# Changing an antibody Fv against an XRE family regulator

A helix-borne tryptophan, the only one in the protein, marks this site on an XRE family transcriptional regulator from Cyanobacteriota. Around it lie a tyrosine, several basic residues and a glycine-containing loop.

Target: MPIRNKIKALAESRGDNTNYKFWKRSGLPQTTAYRVYRNPAAYPSEAVLEVICAAYGVQPGDCLEYVPETASDEQDDSGD

Starting Fv: VH: QVQLQQSGAELARPGASVKLSCKASGYNFAFGYTSWVKQRTGQGLEWIGENFAQTGTIYHNEKFRGKATLTADKSSSTAYVQLSSLTSEDSAVYFCARLSSLDGFDYWGQGTLVTVSA VL: DVLMTQTPLSLPVSLGDQASISCRSSQSLQDDNGDNYLEWYLQKPGQSPKLLIYKASNRVSGVPDRFSGSGSGTDFTLKISRVEAEDLGVYYCFQHFYAQSTFGGGTKLEIK

The predicted pose of the binder on its target:
């Protein structure tokens, strides 16, 4: 999964270090909050990103990151 | 000074509807839950449900499904509960309360008495 | 739904007695960080409920230190070390850890 959410790390940086705290702070539906908090492979929708950005005063780029899938393996490095 | 000011007492006939209000001041109303709590005379507290105004997220006690409709108006910082198809069992005091971050209901409205009589 | 069971339903005391009120939840109220999201409220006649204890054991500012909350997971206790007249009323435990929040049935603290 080359694009991952980093919503857990963001929430932790604001003191919301459990999925329960993130759920209550964000006001997202519980299922949505727990899914994006627990799973870096979960892709937040535009609406979910808007809510999180508003709740934490951040930009979408603070919620997502690019992690090269096989770039940590030798195969991708050998092609470059 | 956080305040939750509730609307005045209601006298209603069976089958009617009433809409109760809870006006918040002194805090960020949109980014918090407002809960509603029912208490019949001499009885315990019953949680009706709650609304997070910014997202429109609503949770409710299944017992009140179809009976209580929760809404909120961010521009006036006011939460509402509409009680429909009233019966004598709906006669109660209705409180609103805010969930302060994670610390529970630290501020409560004064309660609104609803009396349903034939 | 999470069932919240309080015991006793009525607790007659003399002023100065210790009082102990139990609350049991049908599911754990403990988050991954070890915090227990259980609250205690006191309602005096004709008044709105007042928050006394949050996160099982934390007193709200202005609540006398004769009130103490304890417990974890599913079993919680509120103790009053020396009951005063202002402590009389109905005590409720409450959870908002799950999407459907639940009050306990209440415990009436009253004079013998």
């Amino acid at each position: 999964m080359p694009i991952r959410n980093k919503i857990k790390a963001l929430a932790e940086s604001r003191g919301d270090n459990t999925n329960y705290k993130f759920w209550k702070r964000s006001g997202l539906p519980q299922t949505t909050a727990y899914r994006v908090y627990r799973n870096p492979a979960a892709y937040p929708s535009e609406a979910v990103l808007e809510v999180i950005c508003a709740a934490y005063g951040v930009q979408p780029g603070d919620c997502l990151e690019y992690v090269p899938e096989t770039a940590s393996d030798e195969q991708d490095d050998s092609g470059d | 000074q956080v305040q939750l000011q509730q609307s005045g007492a209601e006298l209603a006939r069976p089958g009617a509807s009433v809409k109760l209000s809870c006006k918040a001041s002194g805090y960020n109303f949109a980014f918090g839950y407002t809960s509603w709590v029912k208490q019949r005379t001499g009885q315990g507290l019953e949680w009706i449900g709650e609304n997070f105004a910014q997202t429109g997220t609503i949770y409710h006690n299944e017992k009140f499904r179809g009976k209580a409709t929760l809404t909120a108006d961010k521009s006036s910082s006011t939460a509402y509960v509409q009680l429909s198809s009233l019966t004598s069992e709906d006669s109660a005091v209705y409180f609103c309360a805010r969930l302060s971050s994670l610390d529970g209901f630290d501020y409560w409205g004064q309660g609104t008495l609803v009396t349903v009589s034939a | 739904d999470v069932l919240m069971t309080q015991t006793p339903l009525s607790l007659p005391v003399s002023l100065g007695d210790q009082a102990s009120i139990s609350c049991r939840s049908s599911q754990s109220l403990q988050d991954d960080n070890g915090d227990n999201y259980l609250e205690w409220y006191l309602q005096k006649p004709g008044q709105s409920p007042k928050l006394l204890i949050y996160k099982a054991s934390n007193r709200v500012s202005g609540v006398p230190d004769r009130f103490s909350g304890s417990g974890s997971g599913t079993d919680f206790t509120l103790k009053i070390s020396r009951v005063e007249a202002e402590d009389l009323g109905v005590y409720y435990c409450f959870q908002h850890f799950y999407a459907q929040s639940t009050f306990g049935g209440g415990t009436k603290l009253e004079i013998k």

All structures here, and all judgments about binding, are computed rather than measured. Numbering is sequential along each chain, not by an antibody scheme.

Initially, the light chain covers target Thr18, Tyr20 and Trp23, while the heavy chain meets target Trp23, Lys24, the Gly27 loop and a helical patch around Ala54. Each variant is built on and compared with the template, the best design so far.

## Heavy-chain Tyr33Glu and Leu102Val

With Tyr33Glu and Leu102Val, predicted binding drops sharply. Tyr33 in CDR-H1 lies against target Lys24, whereas Glu33 finds no lasting partner and the Fv docks differently. Val102 only grazes target Thr18. Losing the ring may matter more than gaining a complementary charge, though neither change is isolated.

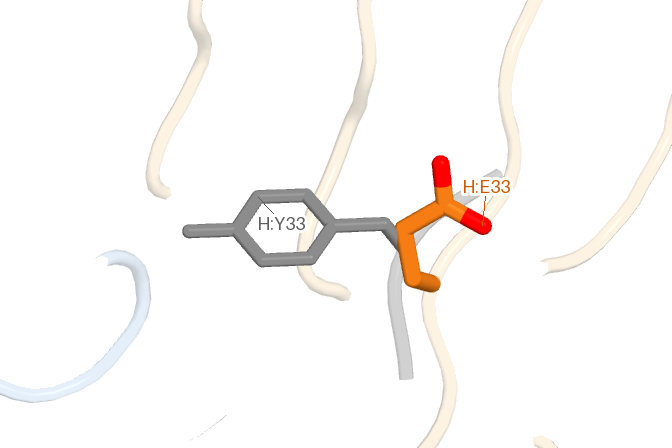
Heavy-chain Tyr33Glu, with the old binder laid onto the new pose; close-ups show old side chains gray, new ones orange and any nearby target residues blue. In every panel, a dashed line is a polar contact in that particular model; a bond that most other predictions lack is treated as absent in the text.

## Heavy-chain Phe52Asp and Thr55Ser

Evaluating Phe52Asp with Thr55Ser suggests poorer predicted binding. In CDR-H2, Phe52 covers target Ser26 and Gly27, while Thr55 hydrogen-bonds to the Gly27 backbone and touches target Val51. The variant adopts another pose, where Asp52 forms a salt bridge with target Arg25 and Ser55 brushes it. That apparently cannot replace the loop contacts.

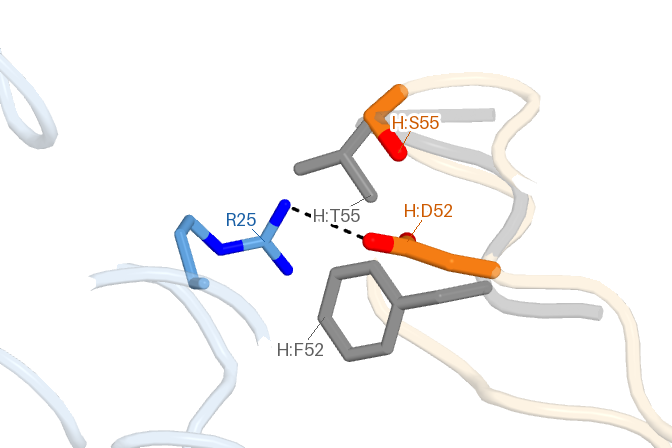
Heavy-chain Phe52Asp and Thr55Ser near target Arg25, with the old binder laid onto the new pose.

## Heavy-chain Thr57Ser and light-chain Asp35Arg

The binder takes on Thr57Ser and Asp35Arg, and its modelled grip loosens greatly. In the template, Thr57 hydrogen-bonds to the target Gly27 backbone and Asp35 has no stable contact. The variant cannot be placed reliably, so contacts do not explain the loss.

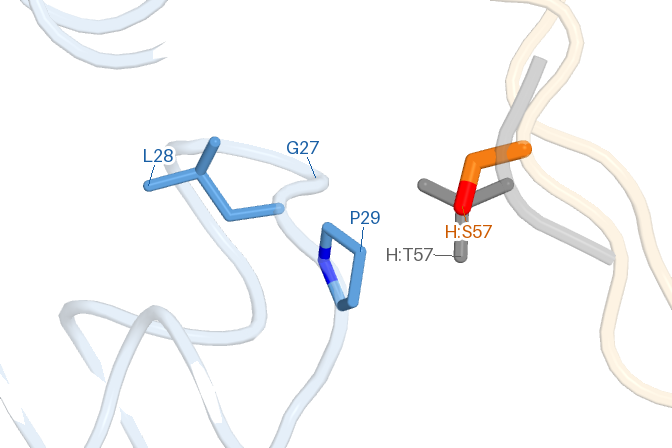
Heavy-chain Thr57Ser laid onto the template's pose, beside target Gly27, Leu28 and Pro29.

## Heavy-chain Tyr59Leu and Leu99Met

When Tyr59Leu and Leu99Met are modelled, the complex is strongly destabilized. Tyr59 rests on target Trp23 and hydrogen-bonds to it and to the target Gln30 backbone. Leucine, lacking a polar group, keeps only the packing. Met99 gives up Leu99's contact with target Lys24, and heavy-chain Phe31 leaves target Ala54 and Ala55, so the disturbance spreads.

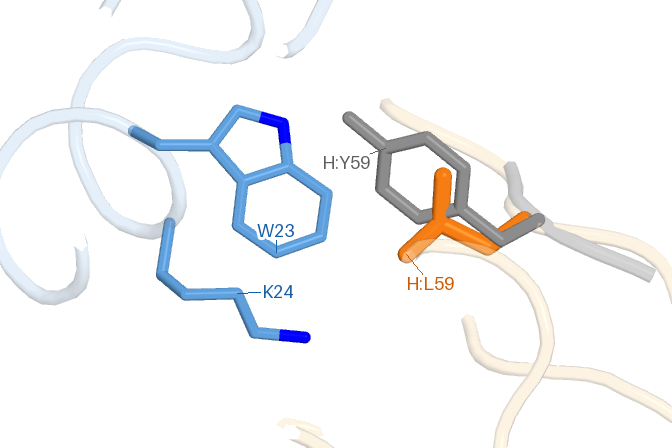
Heavy-chain Tyr59Leu near target Trp23 and Lys24, with the old binder laid onto the new pose.

## Heavy-chain Tyr33Glu and light-chain Tyr98Leu

The Tyr33Glu, Tyr98Leu variant is predicted to bind far less strongly than the template. No dependable pose emerges. Tyr98 only skims target Trp23 to begin with, so suspicion falls again on removing the Tyr33 ring from target Lys24, without proof.

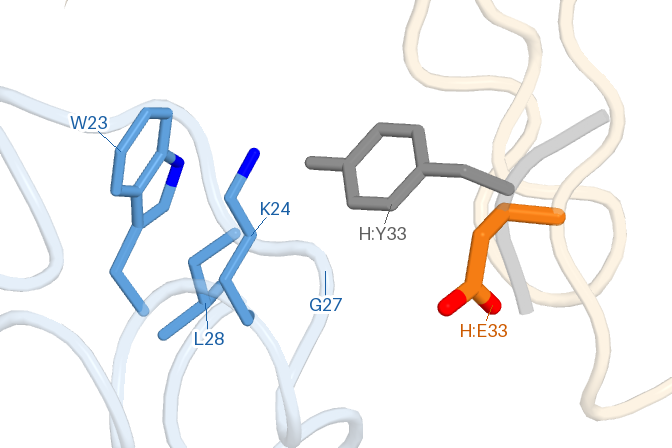
Heavy-chain Tyr33Glu laid onto the template's pose, among target Trp23, Lys24, Gly27 and Leu28.

## Heavy-chain Phe52Asn and Thr57Ser, light-chain Asp31Asn and Asp32His

Following these four changes, the Fv is expected to bind much more weakly. They alter both ends of the interface: Phe52 and Thr57 hold the target's Gly27 loop, Asp31 touches target Thr18, and Asp32 grazes target Asn19. With the variant's placement uncertain, the cause stays open.

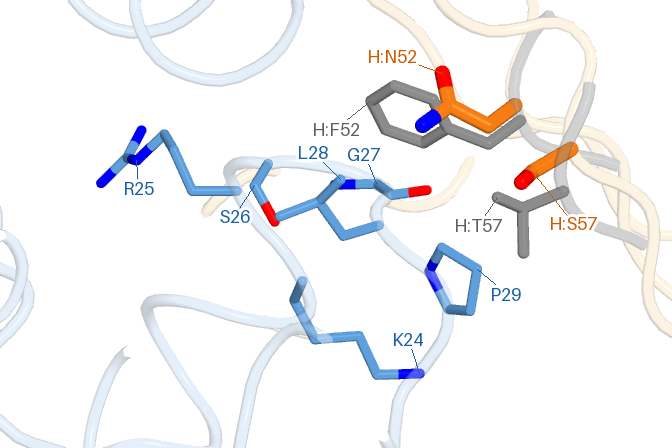
Heavy-chain Phe52Asn and Thr57Ser laid onto the template's pose, along target Lys24 through Pro29.

## Heavy-chain Ser101His and light-chain Asp31Glu

With Ser101His and Asp31Glu, predicted binding rises. Ser101 in CDR-H3 has no regular partner, but histidine reaches target Arg25. Glu31, a methylene longer than aspartate, stays against target Thr18, adds a hydrogen bond to it and touches target Tyr20. Extra reach plausibly helps at either position, even though heavy-chain Leu99 eases off target Lys24. Both changes enter the template.

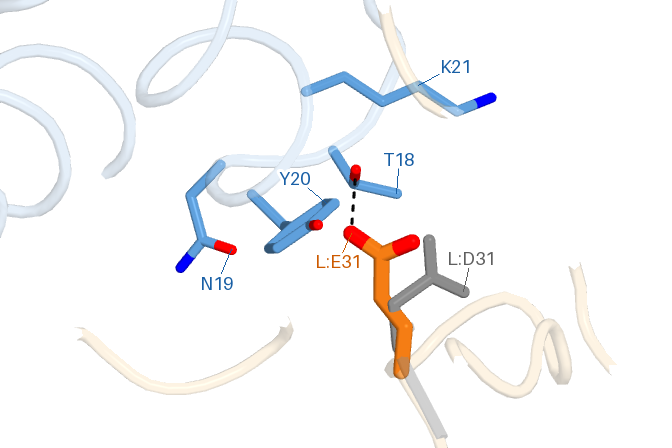
Light-chain Asp31Glu beside target Thr18, Asn19, Tyr20 and Lys21.

## Heavy-chain Glu50Tyr and Phe52Gln

Modelling Glu50Tyr with Phe52Gln suggests much poorer binding. Glu50, originally salt-bridged to target Lys24, hardly meets it in this template, and Tyr50 hydrogen-bonds to it. Gln52 trades packing on target Ser26 and Gly27 for a hydrogen bond to the target Arg25 backbone. Packing contacts with target Ala55 and Trp23 also disappear elsewhere. The new hydrogen bonds seem not to repay the lost packing.

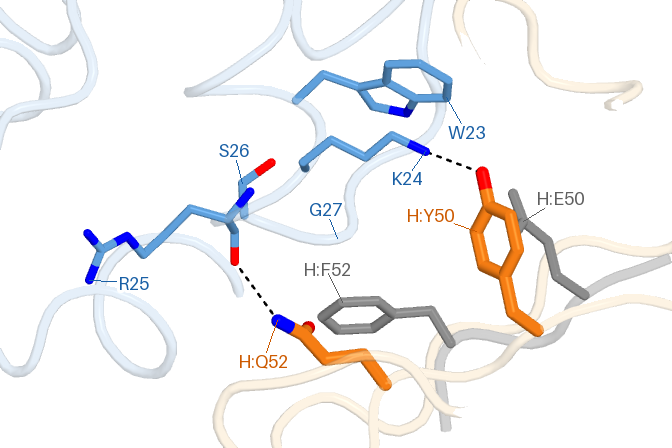
Heavy-chain Phe52Gln and Glu50Tyr along target Trp23 through Gly27.

## Heavy-chain Thr55Ile and light-chain Asp32Trp

The binder receives Thr55Ile and Asp32Trp, and its computed grip loosens. Ile55 sits against target Leu28 and Val51 but lacks the hydroxyl for threonine's bond to the target Gly27 backbone. Trp32, unlike Asp32, contacts target Thr18, while neighbouring light-chain Glu31 loses its hydrogen bond there. Either missing bond could be responsible.

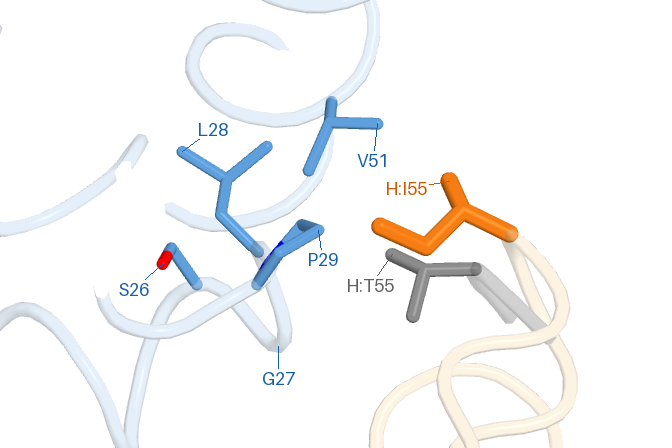
Heavy-chain Thr55Ile near target Gly27, Leu28 and Val51.

## Light-chain Glu31Ser, Asp35Arg, His96Gln and Phe97Ile

When these four changes are modelled, the complex is greatly destabilized. The pose shifts, and Ser31 touches target Thr18 without glutamate's hydrogen bond. Gln96 loses His96's bonds to target Tyr20 and Lys24, although Ile97 still meets Tyr20 as Phe97 does. Asp35 lies at the edge of target Lys21, whereas Arg35 bonds to target Asn17, perhaps repelled by the lysine.

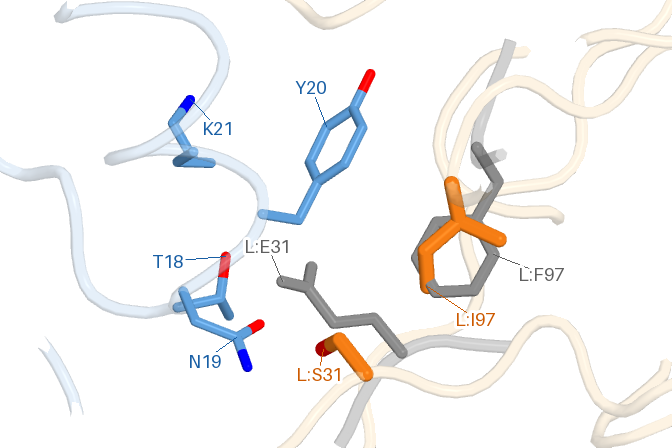
Light-chain Glu31Ser and Phe97Ile beside target Thr18 through Lys21.

## Heavy-chain Phe52Tyr, Tyr59Arg and Leu99Ile, light-chain Glu31Ile

This variant appears, by prediction, to bind far less strongly than the template. It has no trustworthy pose to inspect. Plausible costs include removing the Tyr59 ring from target Trp23, bringing arginine toward a basic surface, and losing the Glu31 side chain that bonds to target Thr18.

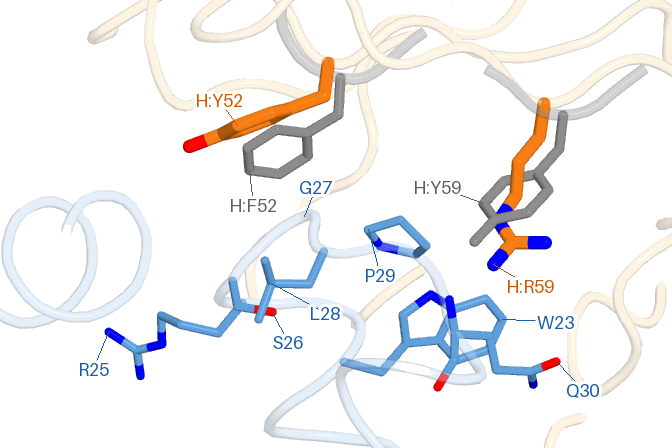
Heavy-chain Tyr59Arg and Phe52Tyr laid onto the template's pose, near target Trp23, Gly27 and Gln30.

## Heavy-chain Tyr33Trp and light-chain Asn33Asp

Following Tyr33Trp and Asn33Asp, the Fv is predicted to bind more strongly. Tyr33 makes only glancing contacts in this template, while the larger tryptophan covers target Lys24 and Gly27 and hydrogen-bonds to the Lys24 backbone. Light-chain Asp33 keeps asparagine's contact with target Thr18 and adds a salt bridge to target Lys21.

Together these apparently outweigh losing heavy-chain Tyr59's hydrogen bond to target Trp23 and light-chain Glu31's contact with target Tyr20. Both changes join the template.

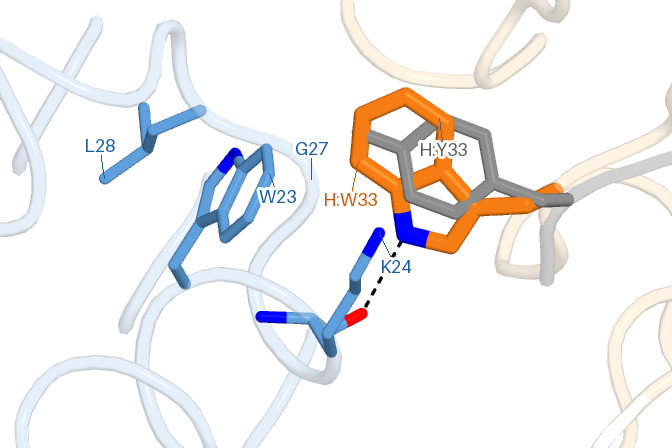
Heavy-chain Tyr33Trp among target Trp23, Lys24, Gly27 and Leu28.

## Heavy-chain Tyr59Phe, Leu99Ile and Leu102Val, light-chain Phe97Asn

With these four changes, computed binding drops steeply. In the template, all four residues lean on the target helix spanning Tyr20 to Lys24. Phe59 lacks the hydroxyl for bonding to target Gln30, and Val102 and Asn97 offer less nonpolar surface. These are only candidate explanations, since the variant settles into no reliable pose.

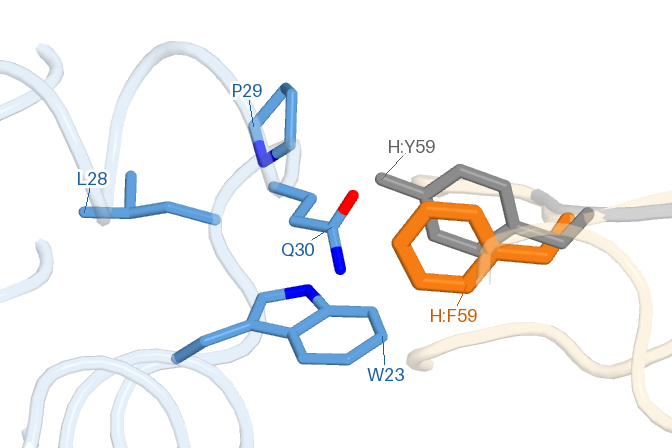
Heavy-chain Tyr59Phe laid onto the template's pose, near target Trp23, Leu28, Pro29 and Gln30.

## Heavy-chain Phe31Leu and light-chain Tyr98Phe

Modelling Phe31Leu with Tyr98Phe suggests essentially unchanged binding. Leucine covers target Ala54 and Ala55 as phenylalanine does, so these small nonpolar residues seem not to need an aromatic partner. Either ring at light-chain position 98 merely brushes target Trp23. The template stays as it is.

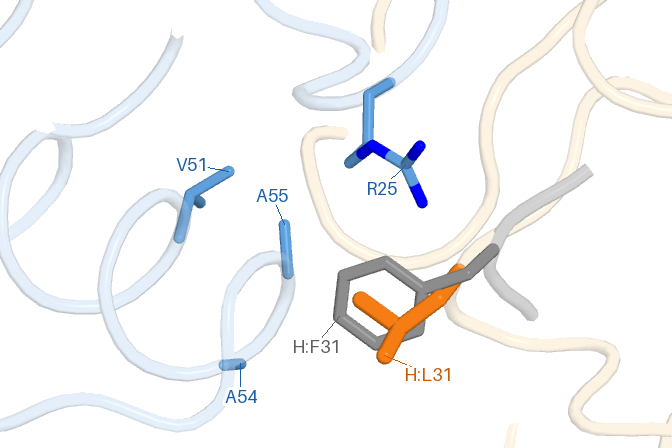
Heavy-chain Phe31Leu near target Arg25, Val51, Ala54 and Ala55.

## Heavy-chain Phe31Leu, Gly32His and Gln54Phe, light-chain Val60Ala

The binder takes on these four changes, and its predicted grip tightens. Gln54 has no lasting contact, whereas Phe54 lies across target Glu50, Val51 and Ala54. Leu31 preserves the alanine contacts, and neither heavy-chain position 32 nor light-chain position 60 engages the target before or after. Phe54 is thus the likeliest contributor, though it is not isolated. All four changes are kept.

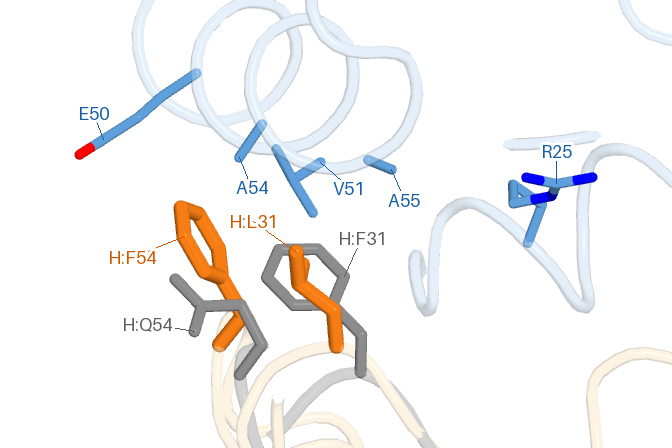
Heavy-chain Phe31Leu and Gln54Phe near target Glu50, Val51, Ala54 and Ala55.

## What this target wants

That last variant is the best overall, with far better predicted binding than the start. It carries heavy-chain Phe31Leu, Gly32His, Tyr33Trp, Gln54Phe and Ser101His, plus light-chain Asp31Glu, Asn33Asp and Val60Ala.

Final Fv: VH: QVQLQQSGAELARPGASVKLSCKASGYNFALHWTSWVKQRTGQGLEWIGENFAFTGTIYHNEKFRGKATLTADKSSSTAYVQLSSLTSEDSAVYFCARLSHLDGFDYWGQGTLVTVSA VL: DVLMTQTPLSLPVSLGDQASISCRSSQSLQEDDGDNYLEWYLQKPGQSPKLLIYKASNRASGVPDRFSGSGSGTDFTLKISRVEAEDLGVYYCFQHFYAQSTFGGGTKLEIK

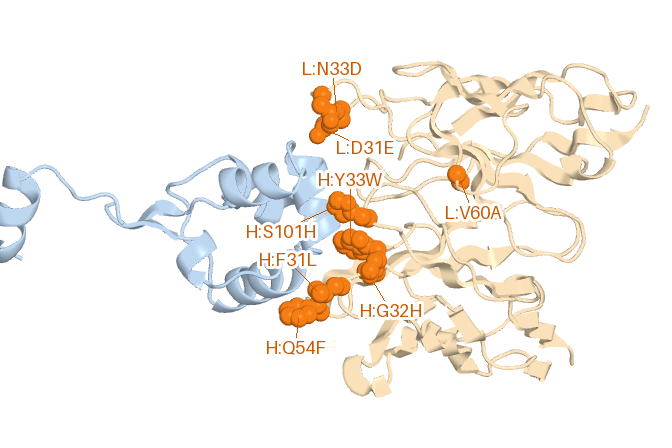
The final complex, with the target pale blue, the binder pale orange and side chains that differ from the start as orange spheres.

Since changes always come in groups, preferences at single positions are inferences. On the heavy chain, the predictions favor tryptophan at 33 against target Lys24, phenylalanine at 52 over the target's Gly27 loop, and threonines at 55 and 57 bonding to that loop's backbone. Tyr59 suits target Trp23 and Gln30, His101 meets target Arg25, and Leu102 lines the same helix. The target's Ala54 patch suits nonpolar side chains: phenylalanine at 54, and leucine or phenylalanine at 31.

On the light chain, they favor acidic residues at 31, 33 and 35, facing target Thr18 and Lys21, with Tyr37, His96 and Phe97 around target Tyr20.

The predictions disfavor variants with arginine at light-chain 35, those replacing the rings at heavy-chain 33, 52 or 59 with nonaromatic side chains, and those giving up hydrogen bonds to the target's backbone, even when a new contact appears in exchange.